A surface rich in lysine and arginine poses an awkward chemical problem: a binder has to cover the nonpolar patches while accommodating long, charged side chains that are comfortable in water. The target here, the protein component of ribonuclease P from Candidatus Shapirobacteria, has such a surface.

Target sequence: MLKKINRISREVEIKEVLKDGRYLHDEFWMRKWINLPPRPAGEASLFDKRDTVRKFLVIVSKKVAKLAVDRNRMKRLAYEVIRKNLEKLPEGIRMVLVIKKPYEKIGNEIISGL

The starting design is a three-helix minibinder of 69 residues: DEEEDEDEDERELRIVAMFLVHYFKDNGISMEEAIELLRDFAAGDPPGITEALVRRVEREIRKYEEERQ

Computed backbone of the complex, before any changes:
């Protein structure tokens, strides 16, 4: 399961991704994402790690599945794909992924092109 | 279903609403057209979800327009 440090929790971050993010969708999901720029090395502080932390938010609405257990299962599957590939993803990425249709399995397509 | 679950459901509804508002604006979809799409998106949901979603999206559209001024 993806750790909480790698999940978007702050309202400002959510709004920034939704406002400025690039958009992609397919049959099963839609996503927006941004890549936060790293700080220049000369201005870098102990906060470089914070700017490079990858963060994600997965939303599964009731339109997709009426039972919370089913929505939570789909969230966990998507977060697991992200977790297994976390080190391959751009540093400082922020992504909001909204699931549109139910699935039993989901693969690396949700992070393709990142 | 606990009241704490209701708070999380409200937050998720707001985030979906914000996502859709930005999608609509980025694609030049009018408010009237957006409301129609939202009602279709919420079709088949438990009673009250459609009204809550529409109300939330209208609130987010107003905030979006105010932030752009």
């Amino acid at each position: 399961m993806l750790k909480k440090i790698n999940r978007i929790s702050r309202e400002v971050e959510i709004k920034e991704v939704l406002k400025d993010g690039r958009y992609l969708h397919d049959e099963f999901w839609m996503r927006k994402w941004i890549n936060l720029p790293p700080r220049p090395a000369g201005e870098a502080s102990l906060f470089d790690k914070r700017d490079t932390v990858r963060k994600f938010l997965v939303i599964v609405s009731k339109k997709v599945a009426k039972l919370a257990v089913d929505r939570n299962r789909m969230k966990r599957l998507a977060y697991e794909v992200i977790r297994k590939n976390l080190e391959k993803l751009p540093e400082g990425i922020r992504m909001v992924l909204v699931i549109k249709k139910p699935y039993e399995k989901i693969g690396n397509e949700i992070i393709s092109g990142l | 279903d606990e009241e704490e679950d209701e708070d999380e459901d409200e937050r998720e509804l707001r985030i979906v609403a914000m996502f859709l508002v930005h999608y609509f604006k980025d694609n030049g979809i009018s408010m009237e057209e957006a409301i129609e799409l939202l009602r279709d998106f919420a079709a088949g949901d438990p009673p009250g979800i459609t009204e809550a979603l529409v109300r939330r999206v209208e609130r987010e559209i107003r905030k979006y327009e105010e932030e752009r001024q």

All structures and binding effects described here are computed, and none has been measured. Each candidate mutates the incumbent, the best binder so far, and is compared with it.

## E12A/F41Y

What happens with E12A in helix 1 and F41Y in helix 2? The candidate ranks far worse. In the incumbent, E12 lies against target I59 and forms a salt bridge with target K75, while F41 touches target K63. Alanine cannot make that bridge, but the candidate has no reliable pose, and either mutation could be responsible.

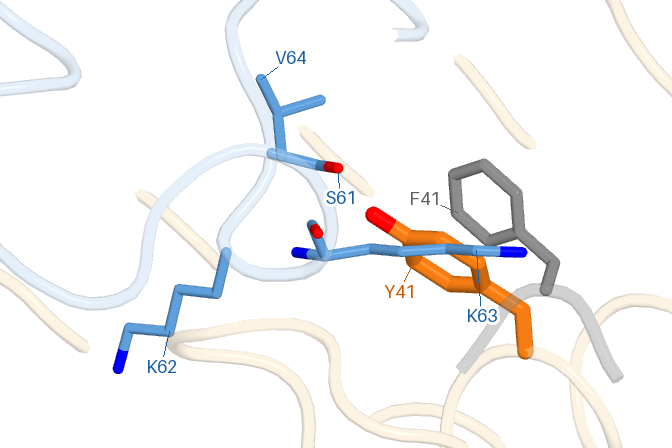
F41Y overlaid on the earlier pose near target S61, K62 and K63, with the old side chain gray, the new one orange and target residues blue. Only one of the repeated predictions is pictured each time, with dashes for its possible hydrogen bonds; the discussion ignores those that don't recur across predictions.

## E12W

How does E12W do alone? It is a far poorer predicted binder, with no convincing placement on the target. Tryptophan removes the charge facing target K75 and adds bulk beside target I59, both plausible costs.

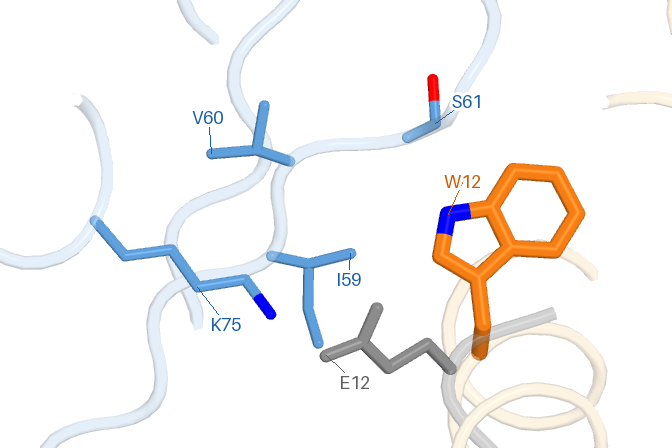
E12W overlaid on the earlier pose, with target I59, V60, S61 and K75.

## F19M

What does F19M do in helix 1? The ranking hardly moves. F19 nestles among target L18, Y23, M30, R31, K32, V96 and V98. Methionine keeps all but the valines, and binder V16 picks up target I59 and V98, which may compensate.

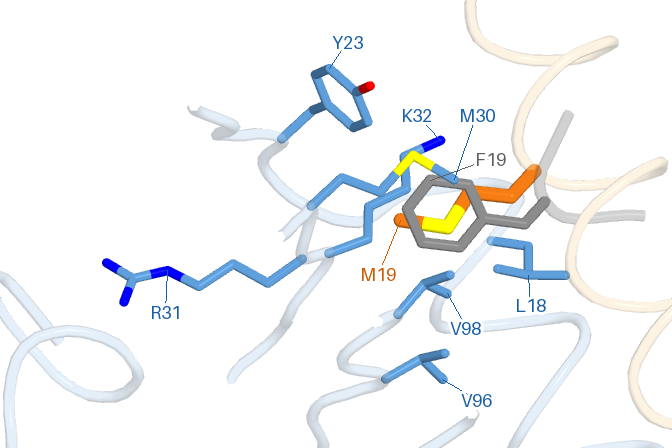
F19M among target L18, Y23, M30, R31, K32, V96 and V98.

## E12R/F41Y

And E12R with F41Y? This pair ranks far worse, and its pose is uncertain. Arginine would put a positive charge beside target K75, so repulsion is a reasonable guess, though the tyrosine may contribute.

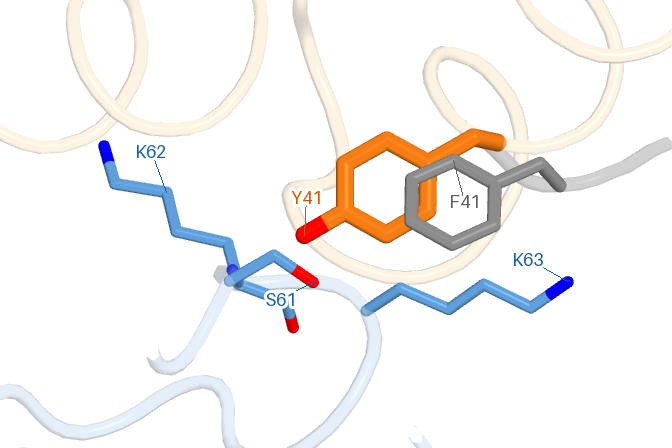
F41Y superimposed on the earlier pose beside target S61, K62 and K63.

## D9E/M18Q

How do D9E and M18Q fare in helix 1? They give a much poorer predicted binder. D9 pairs with target K62, and M18 rests on target K15 and L18. A polar amide may suit that patch less than methionine does, but there is no dependable pose to check.

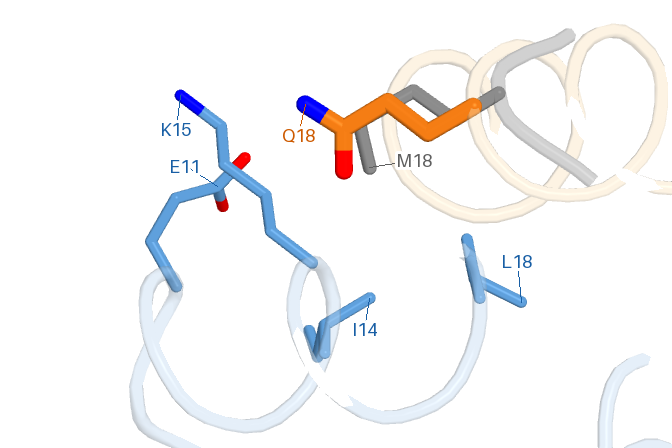
M18Q overlaid on the earlier pose near target E11, I14, K15 and L18.

## F19P/G44D

What about F19P with G44D in helix 2? The candidate ranks far worse and cannot be placed reliably. G44 has no lasting target contact, whereas F19 has many. Proline removes the aromatic ring and tends to break helices, making it the likelier cause.

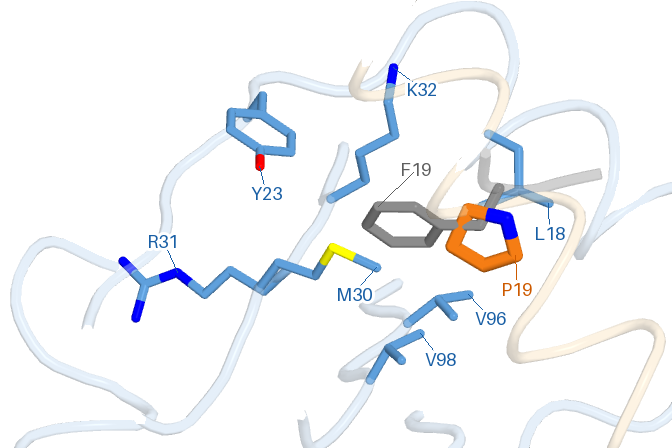
F19P overlaid on the earlier pose among target L18, Y23, M30 and V98.

## E12V/F41Y

Where does E12V/F41Y land? It ranks far worse, again without a trustworthy pose. Valine might still touch target I59 but cannot pair with target K75. Losing that bridge is a plausible common thread for alanine, tryptophan, arginine and valine, although F41Y is never isolated.

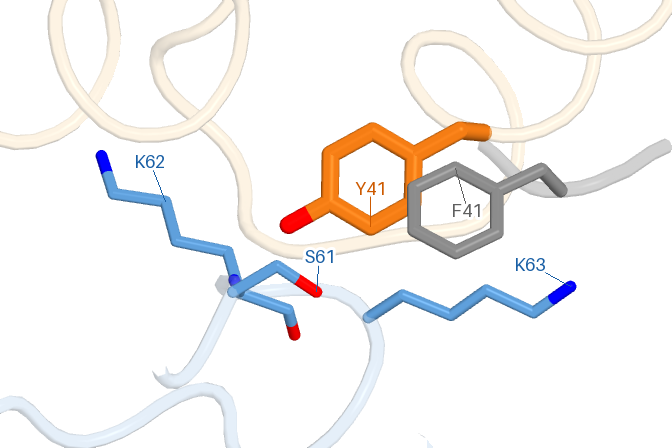
F41Y placed on the earlier pose next to target S61, K62 and K63.

## R14V/A42S

What follows from R14V in helix 1 and A42S in helix 2? Predicted binding is far poorer. Valine cannot reproduce the salt bridge from R14 to target E11, while A42 only grazes target K63. The lost charge is the natural suspect, but the new pose is unresolved.

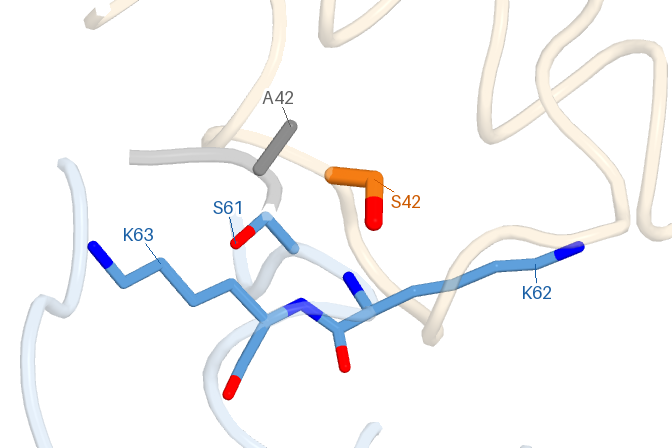
A42S overlaid on the earlier pose near target S61, K62 and K63.

## L20Y/G28H

How does L20Y in helix 1 combine with the loop mutation G28H? The candidate ranks far better and becomes the incumbent. Like leucine, tyrosine lies against target M30, and aromatic rings often pair well with methionine sulfur. H28 makes no consistent contact.

Elsewhere, binder V16 gains target I59 and V98, and binder D40 forms a salt bridge with target K63. Binder M18 releases target L18, and binder F41 leaves target K63. The gain may reflect this wider resettling, and neither mutation can claim it alone.

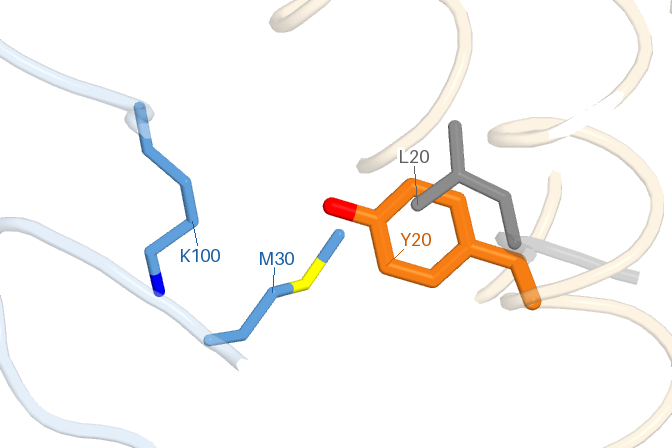
L20Y beside target M30 and K100.

## F41I

What does F41I do in helix 2? It makes a poorer predicted binder. In this incumbent, F41 touches target S61 and V98, and its backbone hydrogen-bonds to that serine. Isoleucine holds no steady contact, and the bridge from binder D40 to target K63 disappears. The shorter, branched side chain probably lacks the reach.

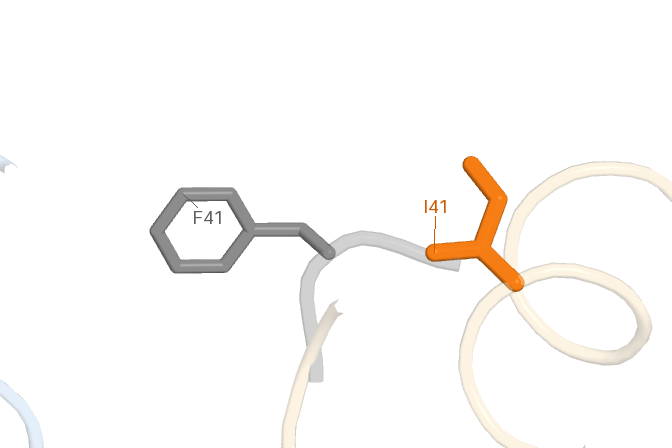
F41I, with the old binder overlaid on the new pose and no target residue near enough to draw.

## Y23T

And Y23T in the binder's first helix? It ranks better and is carried forward. Threonine keeps the contact with the target's own Y23, while binder I15, M18 and L37 gain target L57, L18 and M30, respectively. A smaller side chain may let these nonpolar neighbors settle closer.

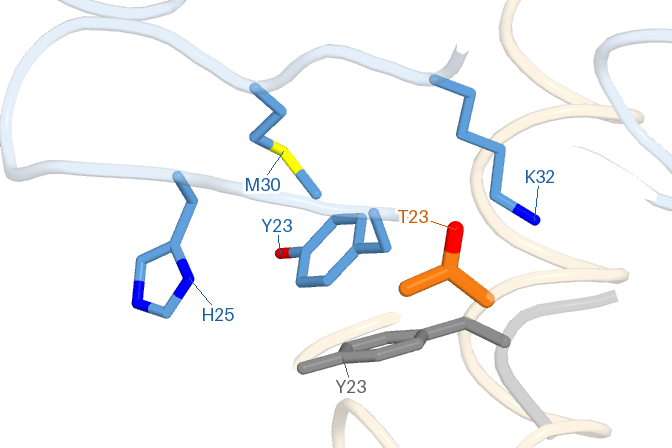
Binder Y23T near target Y23, H25, M30 and K32.

## D9E/Y20D

What comes of D9E with Y20D? The pair ranks worse. D9 now pairs with target R71, and glutamate keeps that bridge while adding one to target K62. Aspartate at 20, however, only brushes target M30. Losing the ring's packing may outweigh the extra bridge.

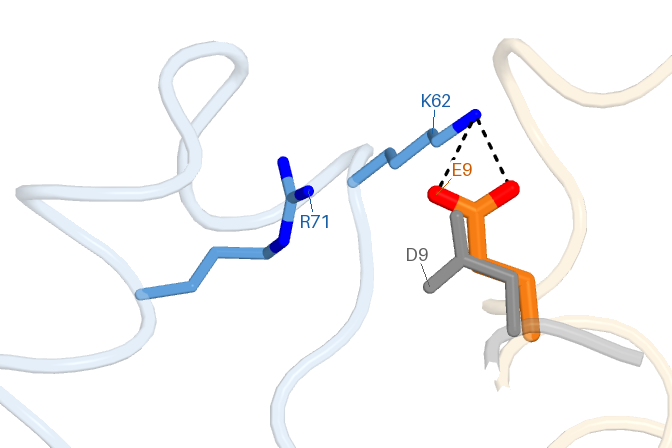
D9E with target K62 and R71.

## D9S

How does D9S compare? It ranks about level, so the incumbent stays. Serine gives up the bridge to target R71 and scarcely reaches target K62, suggesting that charge pairing here adds little.

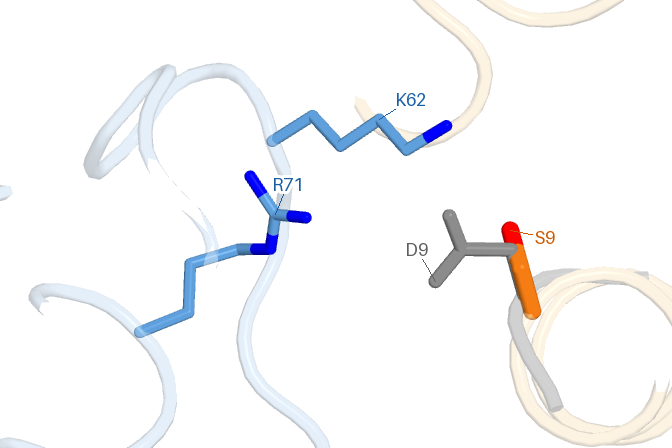
D9S with target K62 and R71.

## E12Q/D40Y

What happens with E12Q and, in helix 2, D40Y? The result is a poorer predicted binder. Q12 still touches target I59 and Y40 still touches target K63, but the salt bridges to target K75 and K63 are gone. Packing alone seems not to replace charge at one or both positions.

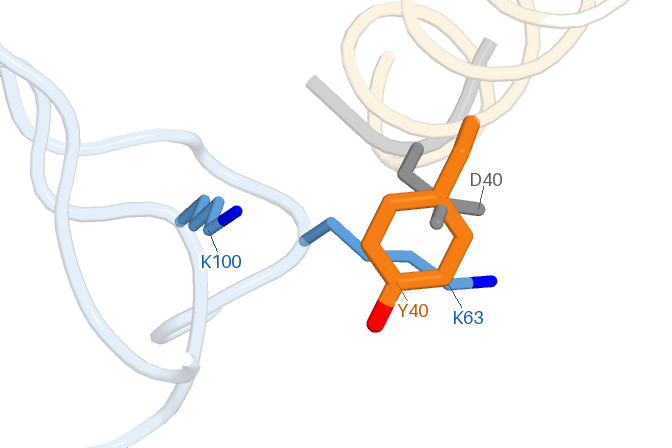
D40Y near target K63 and K100.

## F19Y/L37V

Where do F19Y and the helix 2 mutation L37V lead? The candidate ranks far worse. Tyrosine hydrogen-bonds to the backbone of target R31 but loses target Y23 and V96, and valine loses leucine's contact with target M30. Burying a hydroxyl, shortening the leucine, or both could explain the drop.

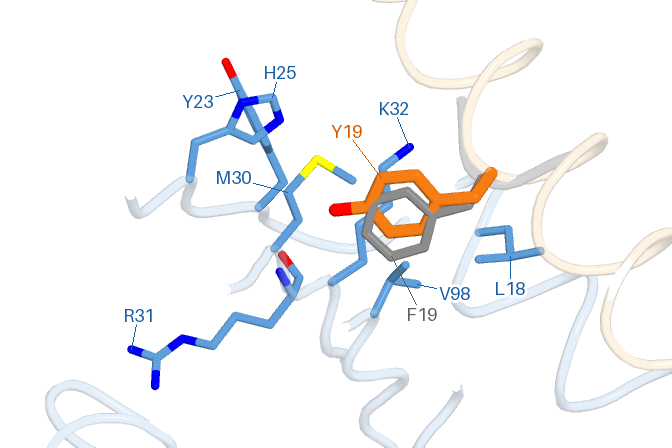
F19Y among target L18, Y23, M30, R31, K32 and V98.

## H22F/D45I

What about H22F in helix 1 with D45I in a loop? This is a better predicted binder and the new incumbent. F22 keeps histidine's contacts with target L18 and K19, and I45 stays against target K62 without aspartate's salt bridge. Nonpolar side chains may suit the leucine and the lysines' hydrocarbon stems, though the two contributions cannot be separated.

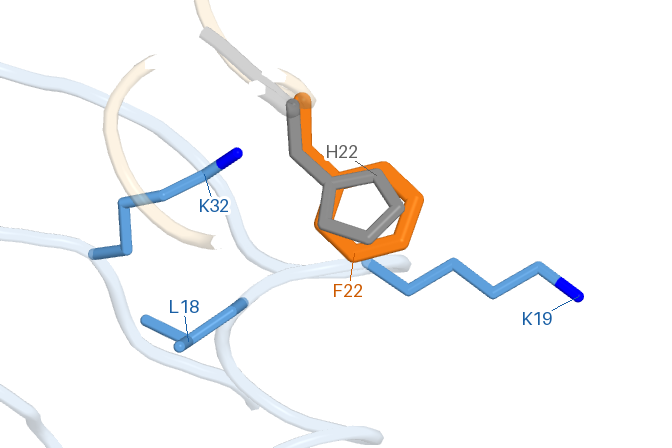
H22F beside target L18, K19 and K32.

## F22N/I29N

How do F22N and the loop mutation I29N fare? Together they rank far worse. N22 still reaches target L18 and K19, position 29 loses its faint contact with target Y23, and binder L37 leaves target M30. Small polar amides probably cover this surface less well.

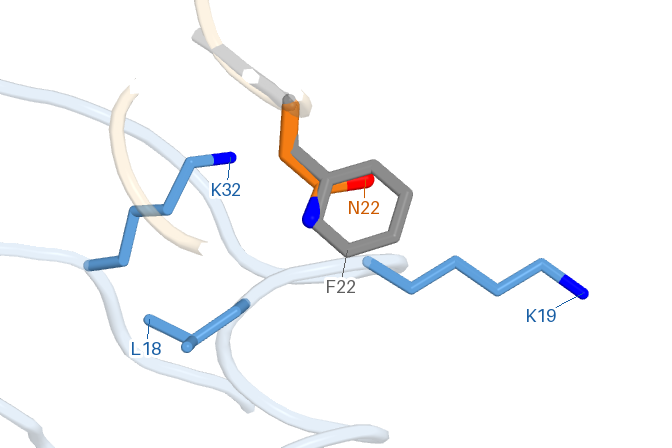
F22N beside target L18, K19 and K32.

## D9E/E58R

And D9E with E58R in helix 3? Predicted binding is much poorer. Position 9 keeps its current bridge to target K62 but no longer packs against it, and binder V16 loses target V98. Position 58 has no steady contact either way. These modest changes do not explain so large a drop.

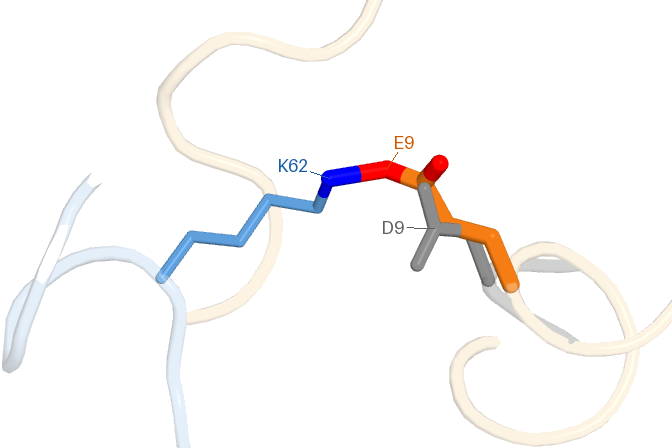
D9E next to target K62.

## What the predictions favor

The best design carries L20Y/H22F/Y23T/G28H/D45I, ranks far better than the start and has a confidently predicted interface.

Its sequence is: DEEEDEDEDERELRIVAMFYVFTFKDNHISMEEAIELLRDFAAGIPPGITEALVRRVEREIRKYEEERQ

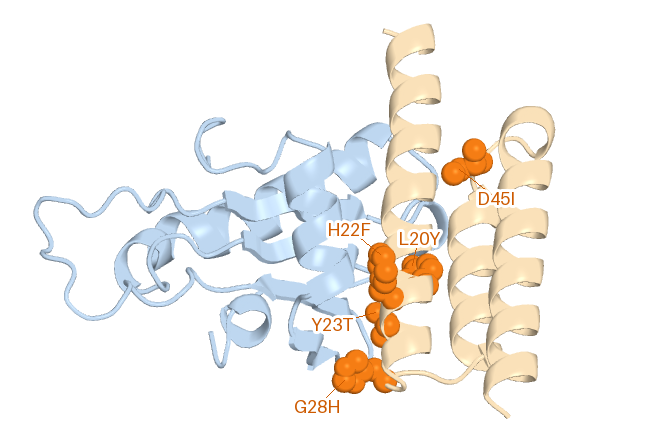
The final complex, with the target pale blue, the binder pale orange and side chains that differ from the start as orange spheres.

The predictions favor a largely nonpolar face on helix 1. Binder I15 and V16 cover target I59, and F19 sits between target L18 and the strands, where methionine does about as well. The best design has aromatic rings at 20 and 22, against target M30 and L18, although each arrived with a second mutation. At binder position 23, threonine is preferred to tyrosine. Beyond that helix, binder L37 reaches target M30, F41 outranks isoleucine, and I45 lies along target K62.

Around this core, the predictions favor acids at binder positions 12 and 40, facing target K75 and K63, while the acid at 9 appears dispensable. They argue against replacing E12. On the less certain evidence of paired mutations, they also disfavor proline or tyrosine at 19, small polar residues at 20 and 22, glutamate at 9, and giving up R14, M18 or L37.